The binder covered a largely hydrophobic face of its target, a polyhydroxyalkanoic acid system family protein from Bdellovibrionota. Helices, strands and loops all contributed to this surface, which was rich in aromatic side chains and bordered by charged ones.

Target sequence: MATYKRSIPIPGKTSAEIYDRISKAISKFQENDSGKFGKFDITTDAASKSVKLESSHVTADLQCMDGEVQLAGKLSFLASAFKSKIDSGINDWVAKAFQS

Starting binder sequence: MSLEEVIKEVENAADEAQRKWDELFNLKKEKGLDTDDVVAMGFAYILILLKAAGAGEEPNEEAQIKALEEAKEELKELIKFVEEEIEKVEN

Predicted starting complex, target first:
């Protein structure tokens, strides 16, 4: 099992601004996900500005900080097959979430 | 279906989902529409890929294939949802 870790810079944003944007996107996801996209346990913590994501195959943590978001998780031996798509997807998602 | 074959199918579905998601985002931005729902779809895409990447934690190859097939179907549902939204925005 491999550890996946990314720090994605979001210059000019505080941890509170980053958390508010990400939590808004998560709330929208939960509103639209009537069981169609599988079962994920998503726990948000406004005090620590973190998000925990759990499913049967993955645990991941997202930590909002001033000017960045850190993502940490565990990947299986299949990580090499999907890592570049995960990296690209995260980069694109953050870029779009914080685009004016 | 072999493990290699289902991995390829997940990769193909992921590529299509990302293309459709990008298309919807650009369309909404071009029309001056709110993009919060598209950002949410991007989050779903990432979670499905993390699920696929974690399928190797299943105890045997048959279970790994099943988990990957589930991820593929979730990507297909996302594609359908995004396509429906594109159609609504264009109309």
């Amino acid at each position: 099992m491999a550890t996946y870790k990314r720090s994605i810079p979001i210059p000019g944003k505080t941890s509170a601004e980053i958390y508010d944007r990400i939590s808004k996107a998560i709330s929208k996801f939960q509103e639209n996900d009537s069981g169609k996209f599988g079962k994920f346990d998503i726990t948000t913590d406004a005090a620590s500005k973190s998000v925990k994501l759990e499913s049967s195959h993955v645990t991941a943590d997202l930590q909002c900080m001033d000017g960045e978001v850190q993502l940490a998780g565990k990947l299986s031996f299949l990580a090499s097959a999907f890592k570049s798509k995960i990296d690209s997807g995260i980069n694109d998602w953050v870029a779009k979430a914080f685009q004016s | 279906m072999s493990l290699e074959e289902v991995i390829k199918e997940v990769e193909n579905a992921a590529d299509e989902a990302q293309r459709k998601w990008d298309e919807l985002f650009n369309l909404k931005k071009e029309k001056g529409l709110d993009t919060d729902d598209v950002v949410a779809m991007g989050f779903a895409y990432i979670l499905i890929l993390l699920k696929a990447a974690g399928a190797g934690e299943e105890p045997n190859e048959e279970a790994q294939i099943k988990a990957l097939e589930e991820a593929k179907e979730e990507l297909k549902e996302l594609i359908k949802f995004v396509e429906e939204e594109i159609e609504k925005v264009e109309n």

The binder was a 91-residue miniprotein whose second helix made most of the contacts, with the first and third helices alongside. All structures and effects on binding described here were computed, not measured. Each variant was built on the running best and compared with it.

The first variant changed binder isoleucine 7 to alanine and glutamate 58 to serine. Ile7 had rested against target Phe82, and Glu58, in a loop, had hydrogen-bonded to target His57. Predicted stability was essentially unchanged, so the starting design stayed the running best. Both smaller side chains only grazed their partners, suggesting that neither original contact was essential.

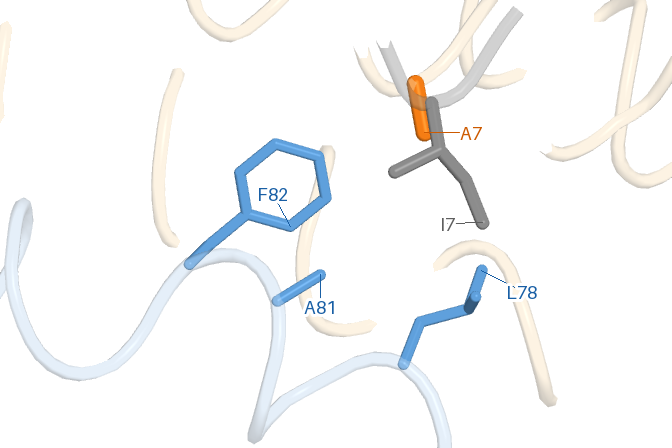
Isoleucine 7 to alanine near target Leu78, Ala81 and Phe82, with the old side chain gray, the new one orange and target residues blue. Here and below, any dashes link polar atoms that lie close in one sampled model; the description keeps to bonds found in a majority of the models.

The next variant combined lysine 29 to arginine with glutamate 58 to lysine. Lys29 had hydrogen-bonded to the backbone of target Ser100, and Glu58 to target His57. The pair brought neither a predicted gain nor a loss and was set aside. Arg29 hardly reached the target's last residues, while Lys58 lay against His57 without the bond. Both sites seemed tolerant, even of a charge reversal at 58.

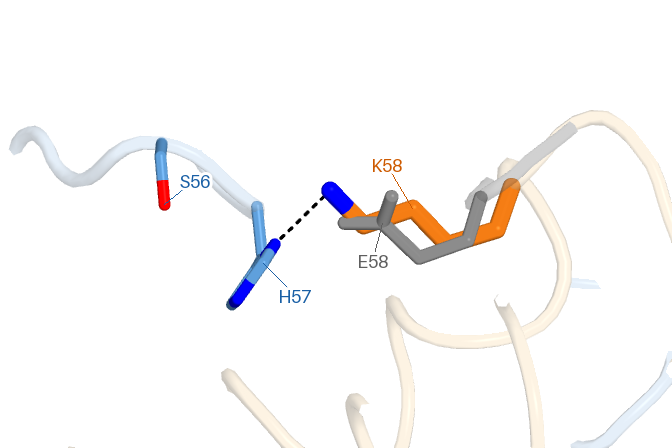
Glutamate 58 to lysine beside target Ser56 and His57.

Tryptophan 21 to tyrosine altered a ring in the binder's first helix that lay across target Asp92, Trp93 and Lys96. The complex was predicted to be about as stable as before, and the edit was not kept. Tyr21 held only the Lys96 contact, but binder Val39 now also met that lysine, perhaps compensating for the smaller ring.

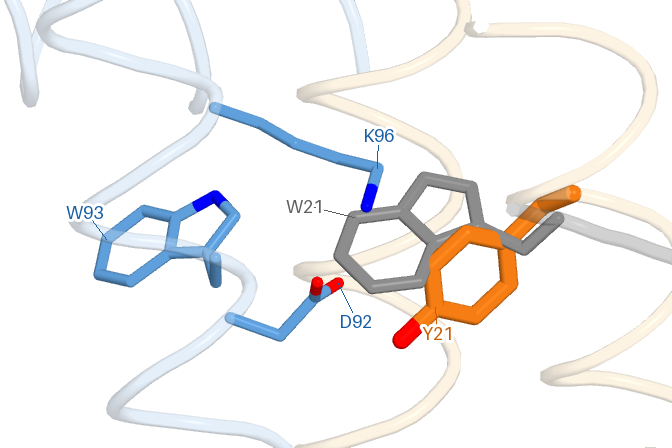
Tryptophan 21 to tyrosine, with target Asp92, Trp93 and Lys96.

Binder Val10 touched target Phe82, and the following edit was valine 10 to isoleucine. This was predicted to stabilize the complex, and the variant became the running best. Ile10 met the same ring, where its extra carbon probably filled space better. Further along the helix, binder Ala14 reached target Lys85 and binder Gln18 bonded to the backbone of target Ser88, although some packing was lost elsewhere.

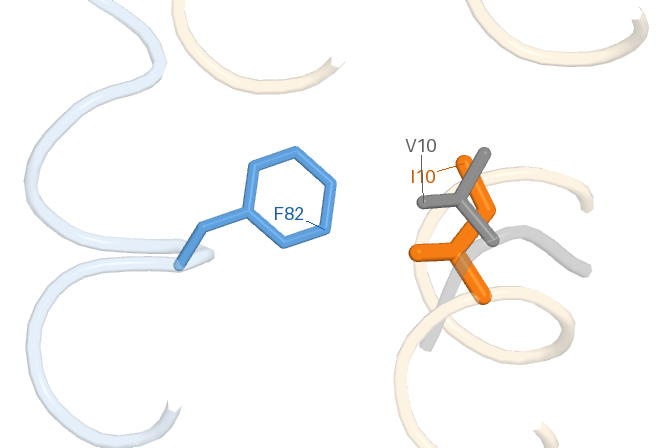
Valine 10 to isoleucine next to target Phe82.

Glutamate 74 to valine replaced a third-helix residue that leaned on target Phe37 and hydrogen-bonded to the backbone of target Gly38. The prediction hardly moved, and Glu74 stayed. Valine kept the ring contact without the bond, which suggests that this bond added little, as is common where water competes.

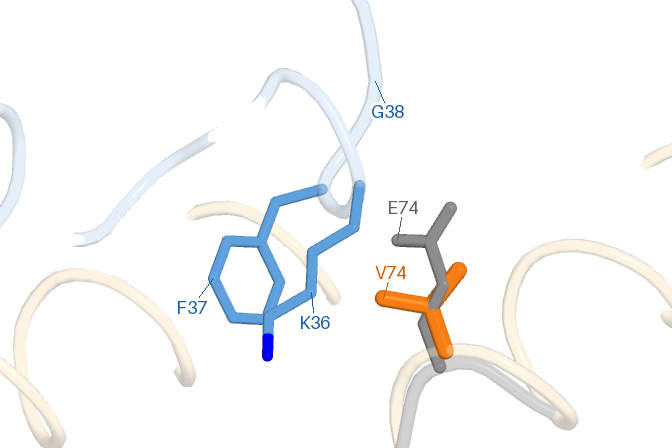
Glutamate 74 to valine by target Lys36, Phe37 and Gly38.

Alanine 53 to leucine was tried with proline 59 to glutamate. The backbone of Ala53 had hydrogen-bonded to target Ser76, while Pro59 had no lasting target contact. A predicted loss followed, and both edits were dropped. Leu53 kept the bond and reached target Leu78, Ala79 and Ile86, Glu59 remained out of contact, and binder Gly56 lost its own bond to Ser76. Leucine may have crowded the site, or the binder's loop may have needed proline's rigidity.

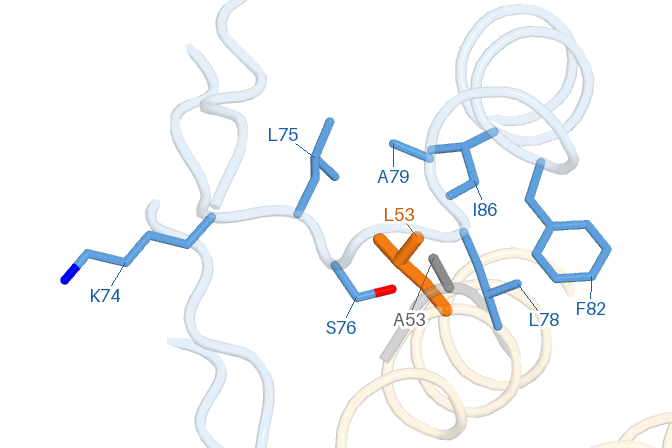
Alanine 53 to leucine among target Ser76, Leu78, Ala79, Ile86 and their neighbors.

Another variant joined tryptophan 21 to leucine with glutamate 58 to threonine, removing the ring over target Asp92, Trp93 and Lys96 and the side chain bonded to target His57. It was predicted to destabilize the complex and was discarded. Leu21 touched only Trp93, Thr58 merely brushed His57, and binder Gln18 lost its bonds to target Ser88. Since position 58 had seemed tolerant, losing the aromatic ring was the likelier cause, though this was not isolated.

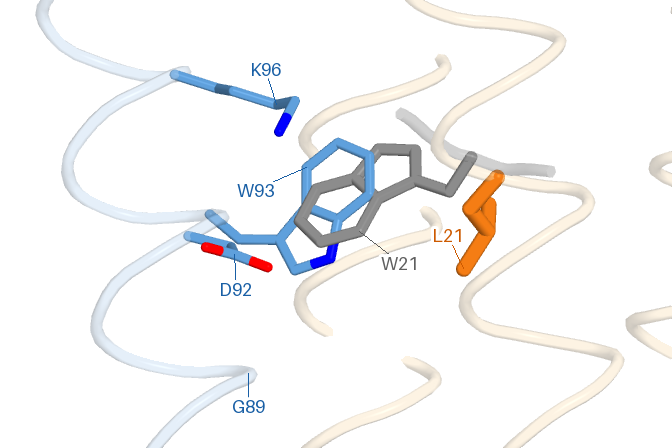
Tryptophan 21 to leucine, with target Gly89, Asp92, Trp93 and Lys96.

Glutamate 77 to asparagine changed a binder residue that only skimmed target Phe37. The result was a predicted loss, so Glu77 was retained. Asn77 gained a hydrogen bond to the backbone of target Lys36, and the contacts offered no clear explanation for the outcome. Asparagine's weaker preference for helices may have mattered.

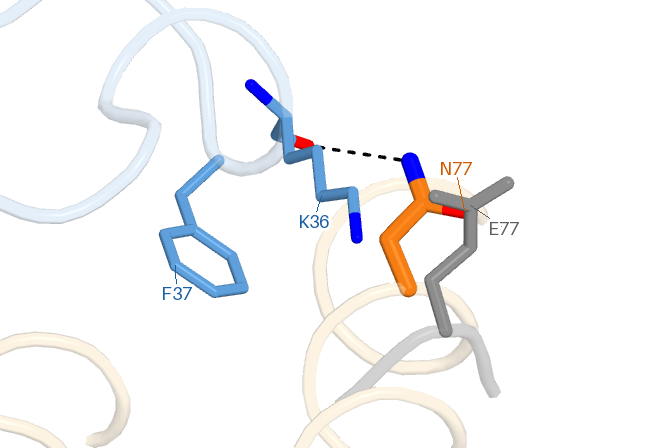
Glutamate 77 to asparagine near target Lys36 and Phe37.

Glutamate 11 to leucine came together with tryptophan 21 to isoleucine. Glu11 had lain against target Lys85, and Trp21 across target Asp92, Trp93 and Lys96. The two were predicted to destabilize the complex, leaving the running best in place. Leu11 added a contact with target Phe82, but Ile21 scarcely reached even Lys96. This again hinted that position 21 needed a broad ring, although removing an acid beside Lys85 could also have contributed.

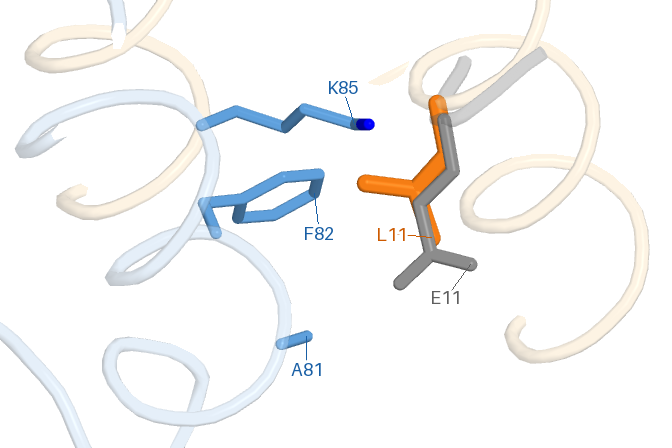
Glutamate 11 to leucine beside target Ala81, Phe82 and Lys85.

Glutamine 18 to histidine replaced a binder residue that hydrogen-bonded to both the side chain and the backbone of target Ser88. It gave a predicted gain and was carried forward. His18 still rested on Ser88 but bonded to target Asp92 instead. A fairly rigid ring donating a hydrogen bond to a carboxylate may have suited this polar edge better than a flexible amide.

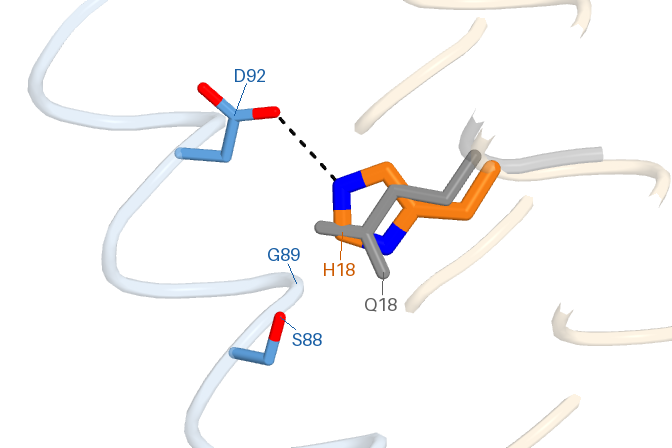
Glutamine 18 to histidine, with target Ser88, Gly89 and Asp92.

Lysine 51 to glycine removed a second-helix side chain in faint contact with target Gly38 and Phe40. Predicted stability stayed level, and the lysine was kept. Gly51 only grazed Phe40, so the side chain had probably contributed little to the interface.

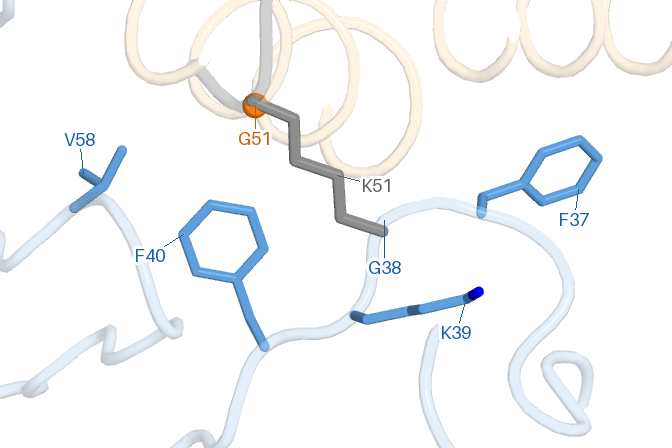
Lysine 51 to glycine near target Phe37, Gly38, Lys39, Phe40 and Val58.

Binder Phe81, in the third helix, had no persistent contact with the target. The edit phenylalanine 81 to lysine was predicted to stabilize the complex and joined the running best. Lys81 formed a salt bridge with target Asp33 and lay against target Phe37. Lysine likely suited the spot because its hydrocarbon stem could cover the ring while its charged tip reached the acid.

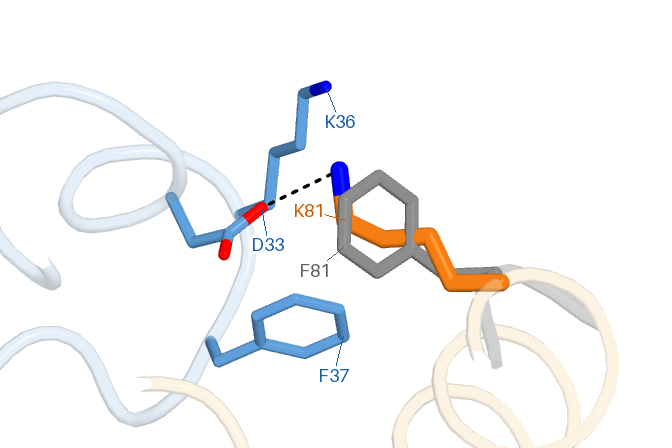
Phenylalanine 81 to lysine, with target Asp33, Lys36 and Phe37.

Phenylalanine 43 to tyrosine added a hydroxyl to a second-helix ring enclosed by target Ile26, Phe29, Ile42 and Trp93. The predicted loss was large, and Phe43 remained. Tyr43 had the same neighbors, but the salt bridge from binder Lys81 to target Asp33 disappeared, as did the bond from binder Glu74 to target Gly38. The hydroxyl was probably buried without a partner, which costs its interactions with water and may have nudged the binder out of position.

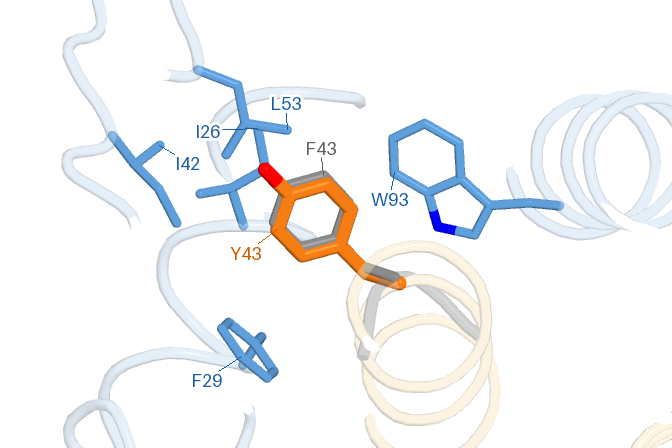
Phenylalanine 43 to tyrosine amid target Ile26, Phe29, Ile42, Leu53 and Trp93.

Asparagine 12 to lysine was paired with aspartate 22 to serine. Asn12 had no regular target contact, while Asp22 formed a salt bridge with target Lys96 but sat near the like charge of target Asp92. Together they produced a predicted gain, and both were adopted. Ser22 gave up the salt bridge and hydrogen-bonded to Asp92, while Lys12 stayed clear of the target. Exchanging repulsion for a bond was a plausible reason, but the credit belonged to the pair.

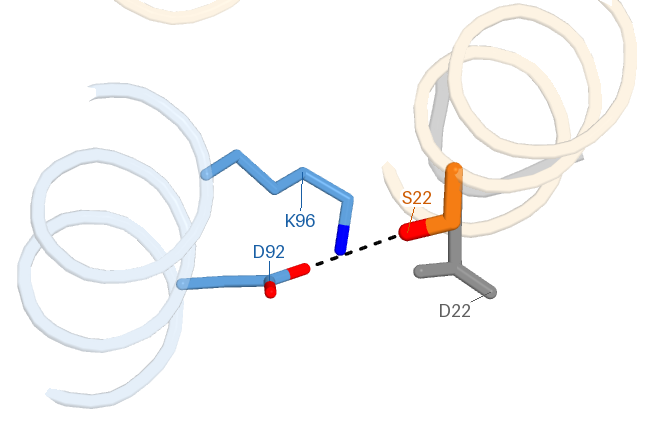
Aspartate 22 to serine by target Asp92 and Lys96.

Glycine 42 to isoleucine accompanied phenylalanine 43 to methionine. Binder Gly42 had just brushed target Trp93, and Phe43 occupied the pocket of target Ile26, Phe29, Ile42 and Trp93. This variant was predicted to destabilize the complex and was not pursued. The binder's new Ile42 met target Gly89, Trp93 and Lys96, but Met43 fell short of target Ile42, and binder His18 lost its bond to target Asp92. Added bulk at 42, poorer filling by methionine, or both could have been responsible.

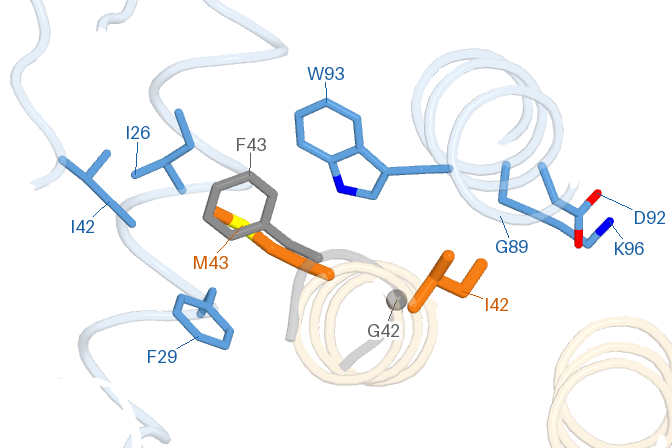
Phenylalanine 43 to methionine and glycine 42 to isoleucine, with target Ile26, Phe29, Ile42, Trp93 and nearby residues.

Leucine 47 to valine shortened a binder side chain nestled against target Phe29, Phe40 and Leu53. A large predicted loss resulted, and the leucine was kept. Val47 still touched both rings but no longer reached Leu53, and binder Leu50 lost contact with Phe40. The shorter, beta-branched residue probably left a cavity, and it is also less suited to a helix.

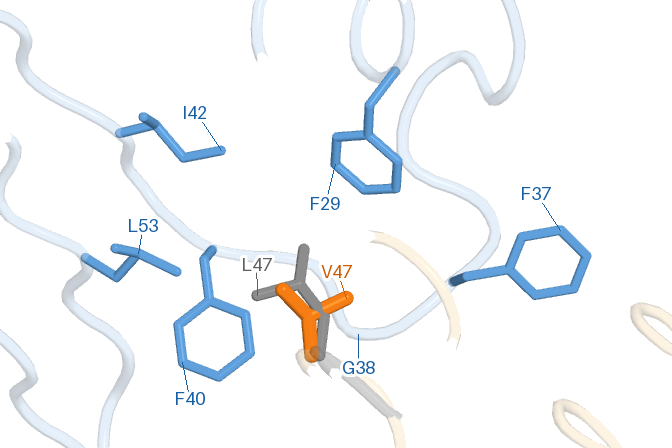
Leucine 47 to valine, with target Phe29, Phe40, Leu53 and surrounding residues.

The best design overall carried valine 10 to isoleucine, asparagine 12 to lysine, glutamine 18 to histidine, aspartate 22 to serine and phenylalanine 81 to lysine. It showed a large predicted gain over the start, with a confidently modelled interface.

Final binder sequence: MSLEEVIKEIEKAADEAHRKWSELFNLKKEKGLDTDDVVAMGFAYILILLKAAGAGEEPNEEAQIKALEEAKEELKELIKKVEEEIEKVEN

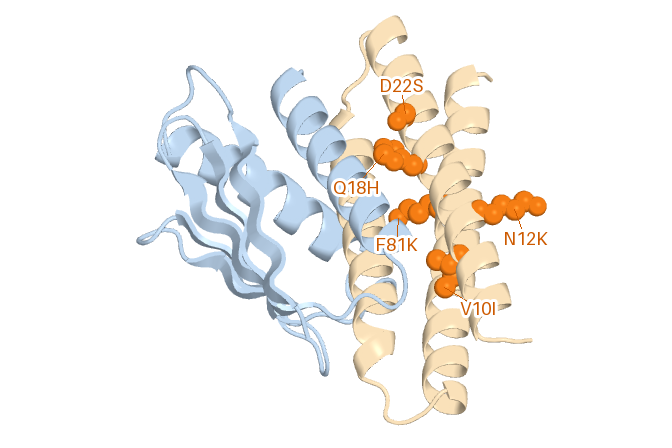
The whole final complex, with the target pale blue, the binder pale orange and side chains that differ from the start as orange spheres.

Against this target, the predictions favored a well-fitted nonpolar core on the binder's second helix: phenylalanine at 43 in the pocket by target Ile26, Phe29 and Trp93, and leucine at 47, long enough to reach target Leu53. On the first helix they favored isoleucine at 10 against target Phe82 and, judging partly from paired edits, an aromatic ring at 21 near target Lys96.

Around that core, they favored polar partners for the target's acids: histidine at 18 and probably serine at 22 for Asp92, and lysine at 81 for Asp33. Binder positions 7, 29, 51, 58 and 74 appeared tolerant of the edits tried. The clearest things to avoid were a hydroxyl on the ring at 43 and a shorter side chain at 47, followed by asparagine at 77. Aliphatic residues at 21 and extra bulk at 42 or 53 were suspect too, though they were only tried alongside other edits.